# A nanobody against an Xre/MbcA/ParS-like antitoxin

## The starting design

The target was an antitoxin Xre/MbcA/ParS-like toxin-binding domain-containing protein from Methylotenera sp., possibly a single domain of it, and the binder was a 124-residue nanobody. All structures and binding outcomes described here were computed, not measured.

Target sequence: MPTEFESTIQFKQLRTLAVETFGSESKADQWLNTFHISLSGTPLSVAETSTGMIEVKKILNAIGYGGVA

Starting nanobody: DVQLVESGGGLVQPGGSLRLSCAYSGSGYRILIVDWYRQAPGKERELVAGITYRSSGGADSTNYADSVKGRFTISRDSAKNTVYLQMNSLKPEDTAVYYCNALAARGIFAGEYWGQGTQVTVSS

The two are predicted to dock like this:
Amino acid sequence: MPTEFESTIQFKQLRTLAVETFGSESKADQWLNTFHISLSGTPLSVAETSTGMIEVKKILNAIGYGGVA
Amino acid sequence: DVQLVESGGGLVQPGGSLRLSCAYSGSGYRILIVDWYRQAPGKERELVAGITYRSSGGADSTNYADSVKGRFTISRDSAKNTVYLQMNSLKPEDTAVYYCNALAARGIFAGEYWGQGTQVTVSS
């Protein structure tokens, strides 16, 4: 069941960006739910705040631009 | 850096229409997302509509708050570096200052940018 956050415009935009970055819904969803050390949490959980959302989006841009694994 | 300038606000009667524009500038930046927010007196700023730019050849992804779905349309004209919010069937509760917000990137770095806002007043 999706959380209320996962129904928001903010999350839908984030997920769209993640799908664009990774090229698949499966990889995007996996990344959103995997602990990321620089965030001290999962991207999904961190993105629930407006500050966290911006940081997560910045990381996605860096991944897409630099091709990091 | 990126600069955003909103325009097109004004006073309109209920049922009327307005088109807001968000013109952006910033040499070497690519736009990732443009959102329209609004803030009514005494309320928190809320996301109204957003457009996510698609680089892979697909159509841009648009999203709307439930309160404006079917009445507002977000679109862009990249040749003019402008994002639009077409607002139809306006209601008194749409009265607010409307802000443009952009996530824009230059290489691996990205930033969030805000315009200064444009007032929309819906009143008889």

Residues are numbered sequentially along each chain, without an antibody numbering scheme.

The nanobody lay across two helical stretches of the target. On one, its framework residues L47 and N63 met target I9, CDR1 reached target Q13, and CDR2 met target T16 and E20. On the other, CDR3 ran past target I54, K57, N61, A62 and Y65, with further contacts from CDR1. Every replacement was made in the nanobody, and each design was compared with the working design, the best one up to that point.

## The CDR loops across both helices

The first design combined S56R, I108L and A110D. S56 had hydrogen-bonded to target E20, I108 had made a backbone hydrogen bond to target N61 while resting on A62 and Y65, and A110 had touched N61. The design ranked far lower, and no reliable pose emerged. A charged aspartate may have been hard to accommodate against the helix, but its effect could not be separated from the others.

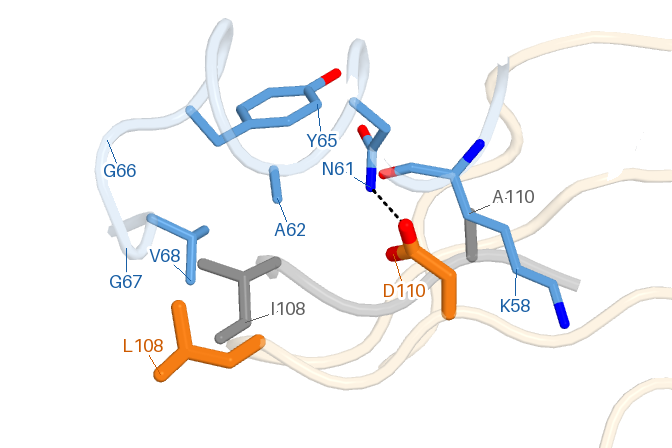
I108L and A110D near target K58, N61, A62 and Y65, with old side chains in gray, new ones in orange and target residues in blue. Here and below, any dashes link polar atoms that lie close in one sampled model; the text counts only contacts that most of the models share.

Next came I33V, T52S and R54G. I33 had lain against target Q13 and K57, T52 against T16, and R54 had formed a salt bridge with E20. Predicted affinity was much lower, with the nanobody's placement uncertain. Each replacement shortened a contacting side chain, so together they probably removed too much of the binding surface.

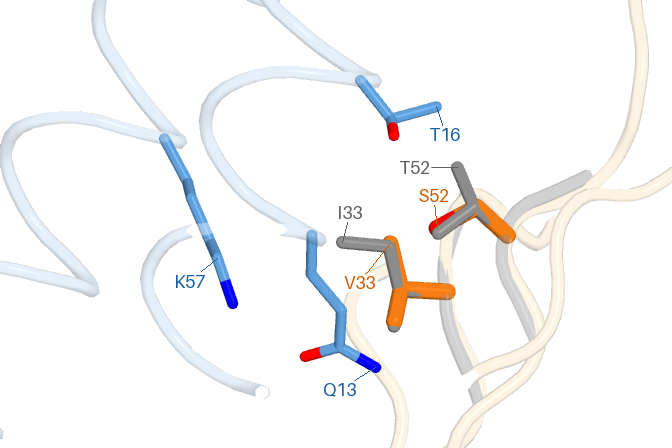
I33V and T52S, laid onto the earlier design's pose, with target Q13, T16 and K57.

T52S appeared again, now with Y53F and A105V. T52 had contacted target T16, whereas Y53 had no consistent partner and A105 only grazed target N61. This design was predicted to bind far more weakly and could not be placed with confidence. Losing the threonine methyl group was one possible cause, though the other replacements could have disturbed their loops.

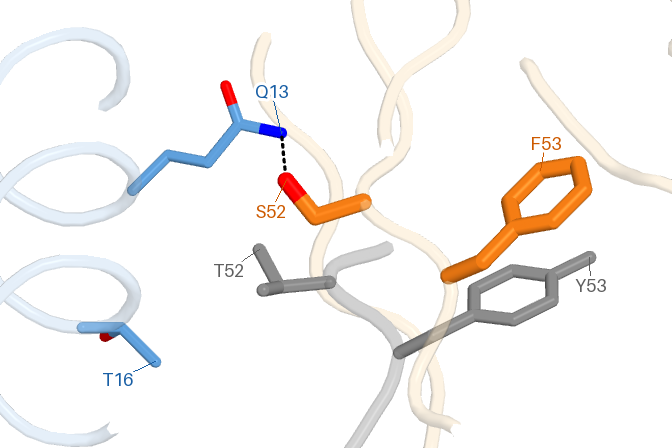
T52S and Y53F beside target Q13 and T16.

## CDR3 at target K57, K58 and N61

A110L enlarged, on its own, the CDR3 alanine that had touched target N61. The modelled interface improved greatly, and this became the working design. Leucine reached target K57 and K58 as well as N61. Lysines carry long hydrocarbon stems beneath their charged tips, and these probably offered a nonpolar surface that alanine was too short to cover.

Other contacts shifted too. Nanobody I33 moved from target K57 to L17, R54 packed against E20, and both R30's hydrogen bond and L32's contact with N61 disappeared.

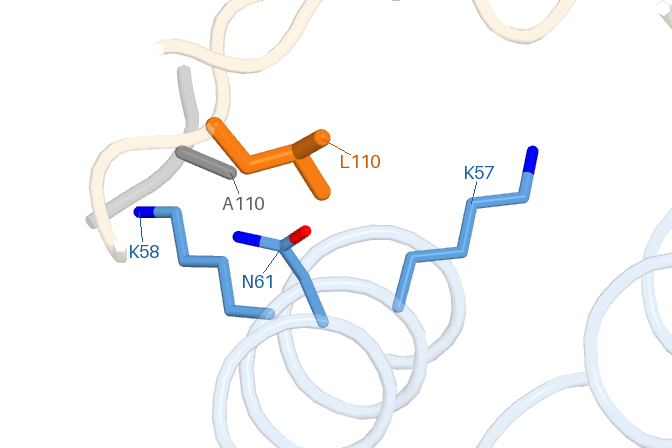
A110L among target K57, K58 and N61.

L110I exchanged the leucine lying on target K57, K58 and N61 for its isomer. Predicted affinity was lower. Isoleucine kept the lysine contacts but lost N61, suggesting that a side chain branched close to the backbone fitted this surface less well.

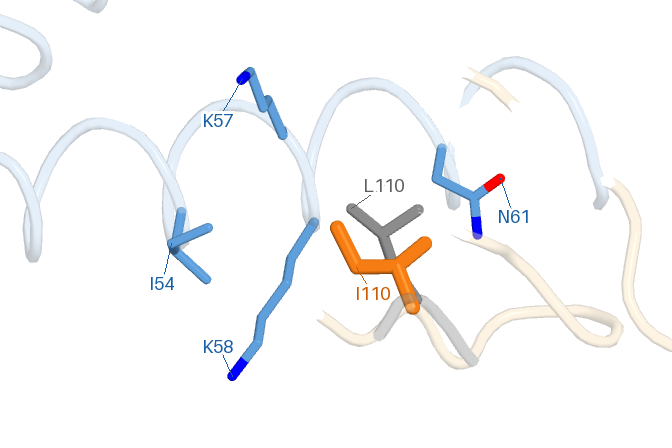
L110I with target I54, K57, K58 and N61.

Another design joined S56G, I108V and L110F. S56 had hydrogen-bonded to target E20, I108 had met N61 through its backbone and Y65 through its side chain, and L110 had covered K57, K58 and N61. Together they were predicted to impair binding severely, leaving no dependable pose. The phenyl ring may have been too bulky, although the shortened side chains could also have been responsible.

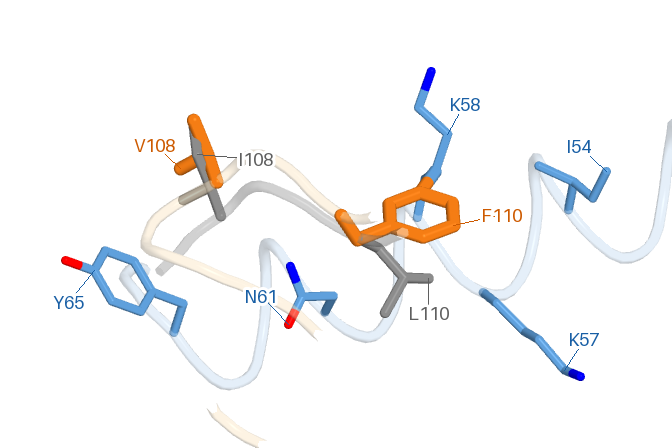
L110F and I108V near target K57, K58, N61 and Y65.

L110E put a negative charge in place of the leucine contacting target K57, K58 and N61. The design ranked much lower, and its binding position was unresolved. Although the neighboring lysines were positive, this spot apparently rewarded covering their stems, and a partly buried carboxylate would have been costly to strip of water.

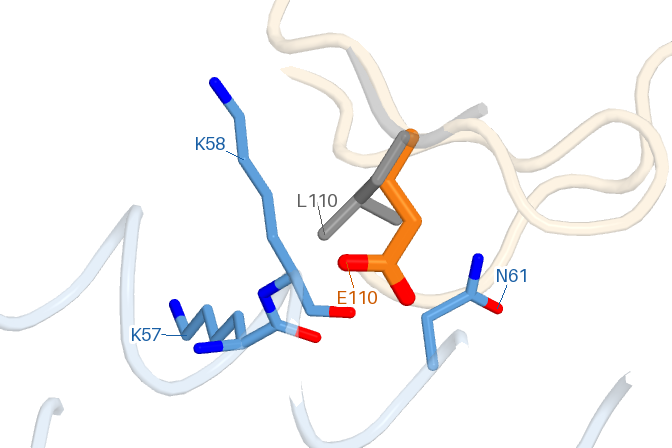
L110E, laid onto the earlier design's pose, with target K57, K58 and N61.

## Around target Q13, E20 and Y65

R30K, D35S and G107L were made together. R30 by then only brushed target N61, D35 hydrogen-bonded to Q13, and the backbone of G107 hydrogen-bonded to N61. The modelled interface deteriorated.

K30 had no regular target contact, S35 kept the bond to Q13, and L107 kept the backbone bond while reaching Y65. Elsewhere, nanobody S61 gained a hydrogen bond to target T16, S56 lost its bond to E20, and nanobody K69 came close to target K12. Repulsion between those lysines may have contributed, but no single replacement could be blamed.

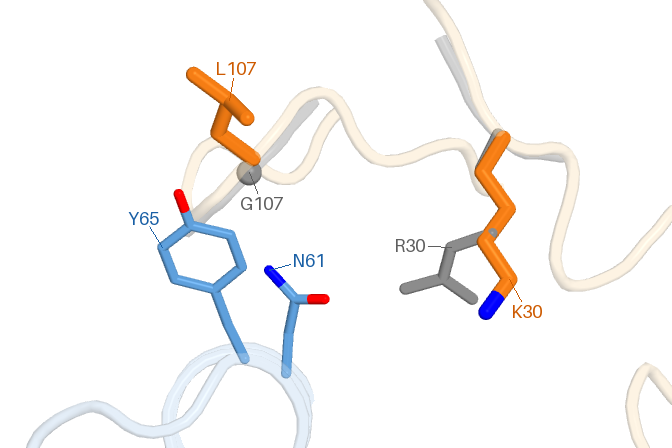
G107L and R30K with target N61 and Y65.

R54L replaced the CDR2 arginine packed against target E20. Predicted affinity was about the same, and the working design was retained. Leucine also lay against E20, while nanobody S56 lost its hydrogen bond there. In this setting, a nonaromatic hydrocarbon chain seemed able to stand in for arginine.

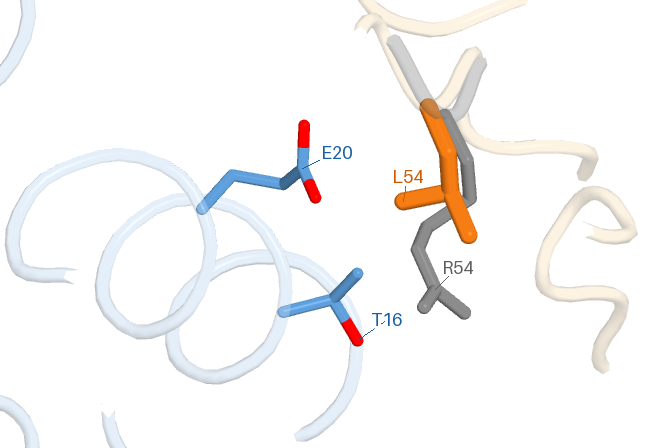
R54L beside target T16 and E20.

In CDR1, I33K changed the isoleucine resting on target Q13 and L17. The nanobody was predicted to bind much more weakly, and no trustworthy arrangement was found. Lysine probably brought an unwelcome charge to a nonpolar contact, with the like charge of target K57 nearby.

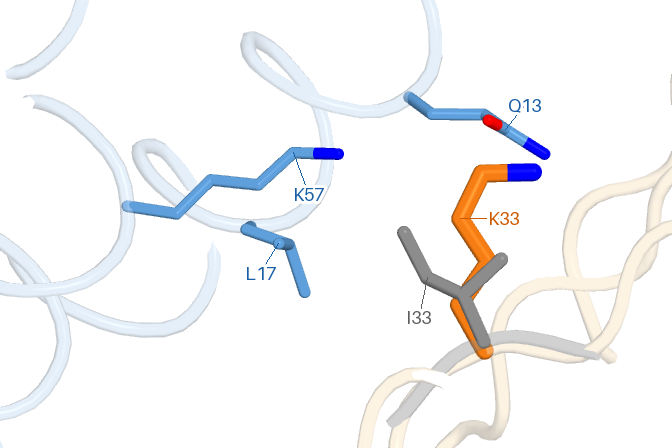
I33K, laid onto the earlier design's pose, with target Q13, L17 and K57.

G107V added a side chain to the glycine whose backbone hydrogen-bonded to target N61. This design ranked lower. Valine preserved that bond and touched target Y65, and nanobody R30 regained its bond to N61, so the contacts did not explain the decline. The loop may have needed glycine's conformational freedom, which would also fit the earlier design containing G107L.

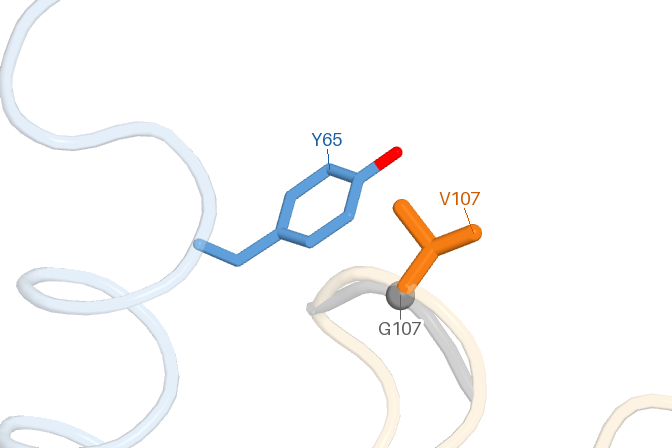
G107V next to target Y65.

T52W placed the largest side chain where threonine had met target T16. Predicted affinity fell sharply, and the pose became uncertain. There was probably too little room between CDR2 and the helix for an indole ring.

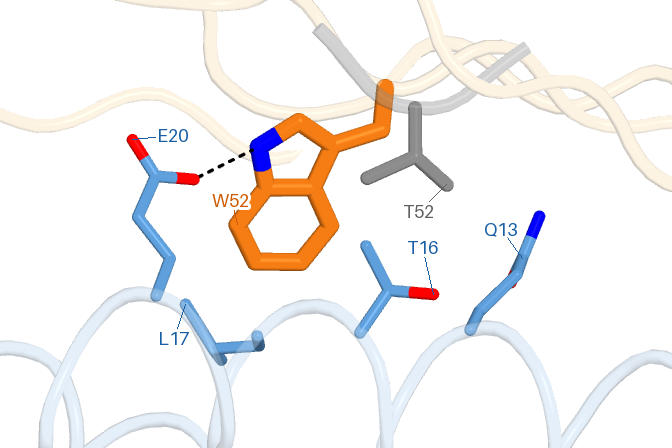
T52W with target Q13, T16, L17 and E20.

With S56K, the serine hydrogen-bonded to target E20 became a lysine. The ranking was essentially unchanged, and the replacement was not kept. Lysine made only marginal contact with E20, suggesting that the serine's bond was dispensable and that a nearby positive charge did not guarantee a salt bridge.

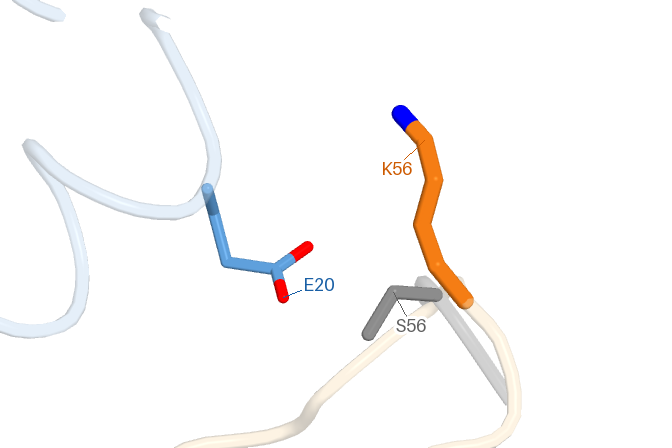
S56K near target E20.

I33V, this time alone, trimmed the isoleucine that touched target Q13 and L17. It was predicted to impair binding. Valine still reached L17 but no longer met Q13, so isoleucine's extra carbon probably helped fill the space between them.

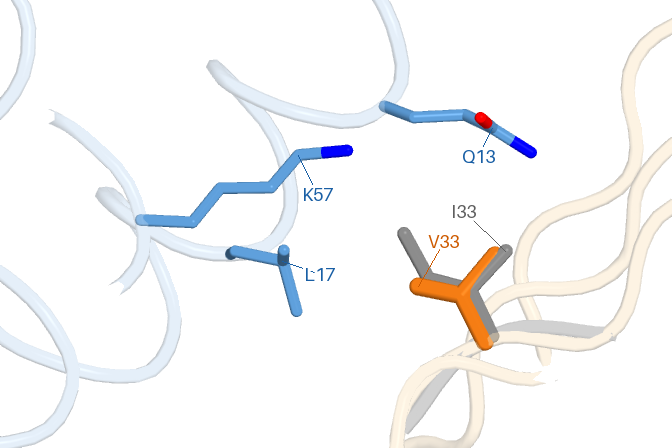
I33V with target Q13, L17 and K57.

## The CDR2 and CDR3 contacts

S55R, G58Y and I108L came as a set. S55 had hydrogen-bonded to target E20 through backbone and side chain, G58 had no lasting target contact, and I108 had bonded to N61 and rested on Y65. The resulting nanobody was predicted to bind more tightly and became the working design.

R55 kept the backbone bond and formed a salt bridge with E20, although S56 lost its bond there. L108 retained its predecessor's contacts and added target A62, while Y58 found no steady partner. Charge pairing and fuller nonpolar packing were both plausible sources of the gain, but neither was isolated.

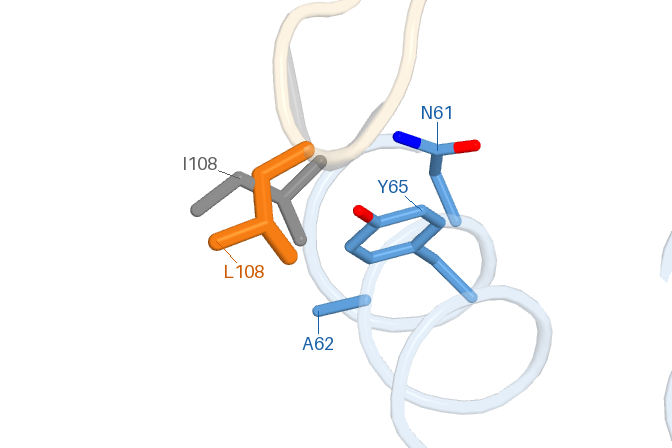
I108L against target N61, A62 and Y65.

R54Y replaced an arginine that, in this working design, both packed against target E20 and formed a salt bridge with it. The modelled interface deteriorated markedly. Tyrosine kept the packing but could not supply the salt bridge. Since leucine had been tolerated earlier, either the charge now mattered more or the rigid ring fitted poorly.

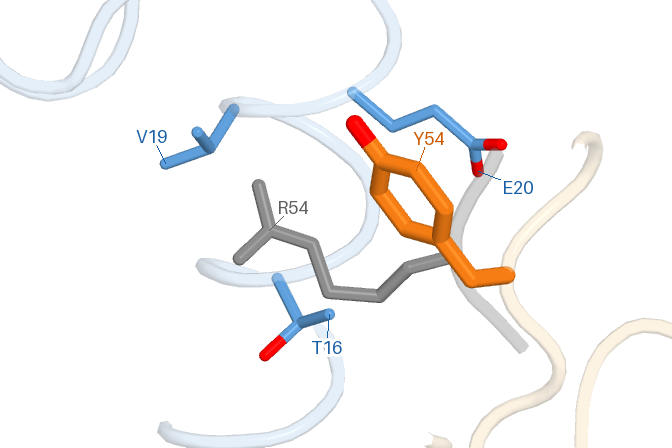
R54Y with target T16, V19 and E20.

## CDR3 at target N61 and CDR1 at target Q13

L110A restored the original alanine in place of the leucine spanning target K57, K58 and N61. Predicted affinity was far lower. Alanine touched only N61, and several starting contacts returned: nanobody L32 met target N61, E112 met target I54, and I33 shifted from L17 back to K57. This supported the idea that leucine both covered the lysine stems and influenced how the nanobody sat.

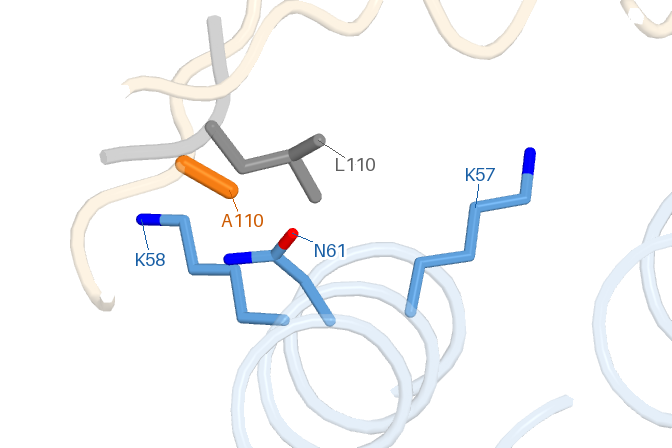
L110A among target K57, K58 and N61.

D35N converted the aspartate hydrogen-bonded to target Q13 into its neutral amide. The design ranked higher, and the replacement was kept. Asparagine also bonded to Q13, so the contacts alone did not account for the gain. A neutral group may have made the same bond at a lower cost of shedding water.

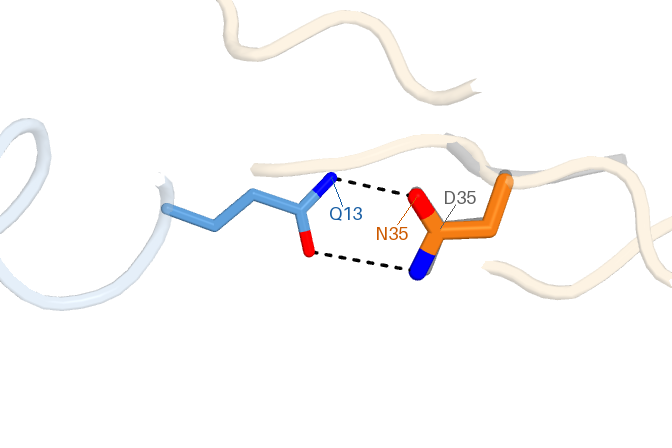
D35N beside target Q13.

## What the target wants from a binder

The best design overall carried D35N, S55R, G58Y, I108L and A110L. It ranked far higher than the start, with a confidently predicted interface.

Final nanobody: DVQLVESGGGLVQPGGSLRLSCAYSGSGYRILIVNWYRQAPGKERELVAGITYRRSGYADSTNYADSVKGRFTISRDSAKNTVYLQMNSLKPEDTAVYYCNALAARGLFLGEYWGQGTQVTVSS

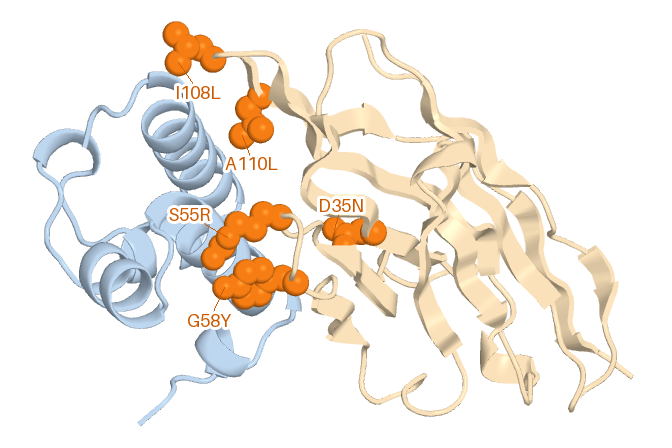
The whole final complex, with the target in pale blue, the nanobody in pale orange and side chains that differ from the start as orange spheres.

The predictions most clearly favored leucine at nanobody position 110, against target K57, K58 and N61. Alanine, isoleucine and glutamate all did worse there. Next to it, they favored glycine at 107, with the backbones of 107 and 108 bonded to N61. Leucine at 108 covered target A62 and Y65, though its benefit was seen only in combination.

On the other helix, the predictions favored isoleucine at nanobody position 33 against target Q13 and L17, neutral asparagine at 35 bonded to Q13, and compact threonine at 52 against T16. Target E20 was paired with arginines at 54 and 55, while position 56 accepted serine or lysine. The contacts of nanobody L47 and N63 around target I9, and of L103 with K57, persisted but were never varied.

The replacements to avoid, by these predictions, were glutamate at 110, lysine or valine at 33, valine at 107, and large rings such as tryptophan at 52 or tyrosine at 54. Overall they favored closely fitting aliphatic side chains on the helix faces, a neutral partner for target Q13, and positive charge positioned to reach target E20.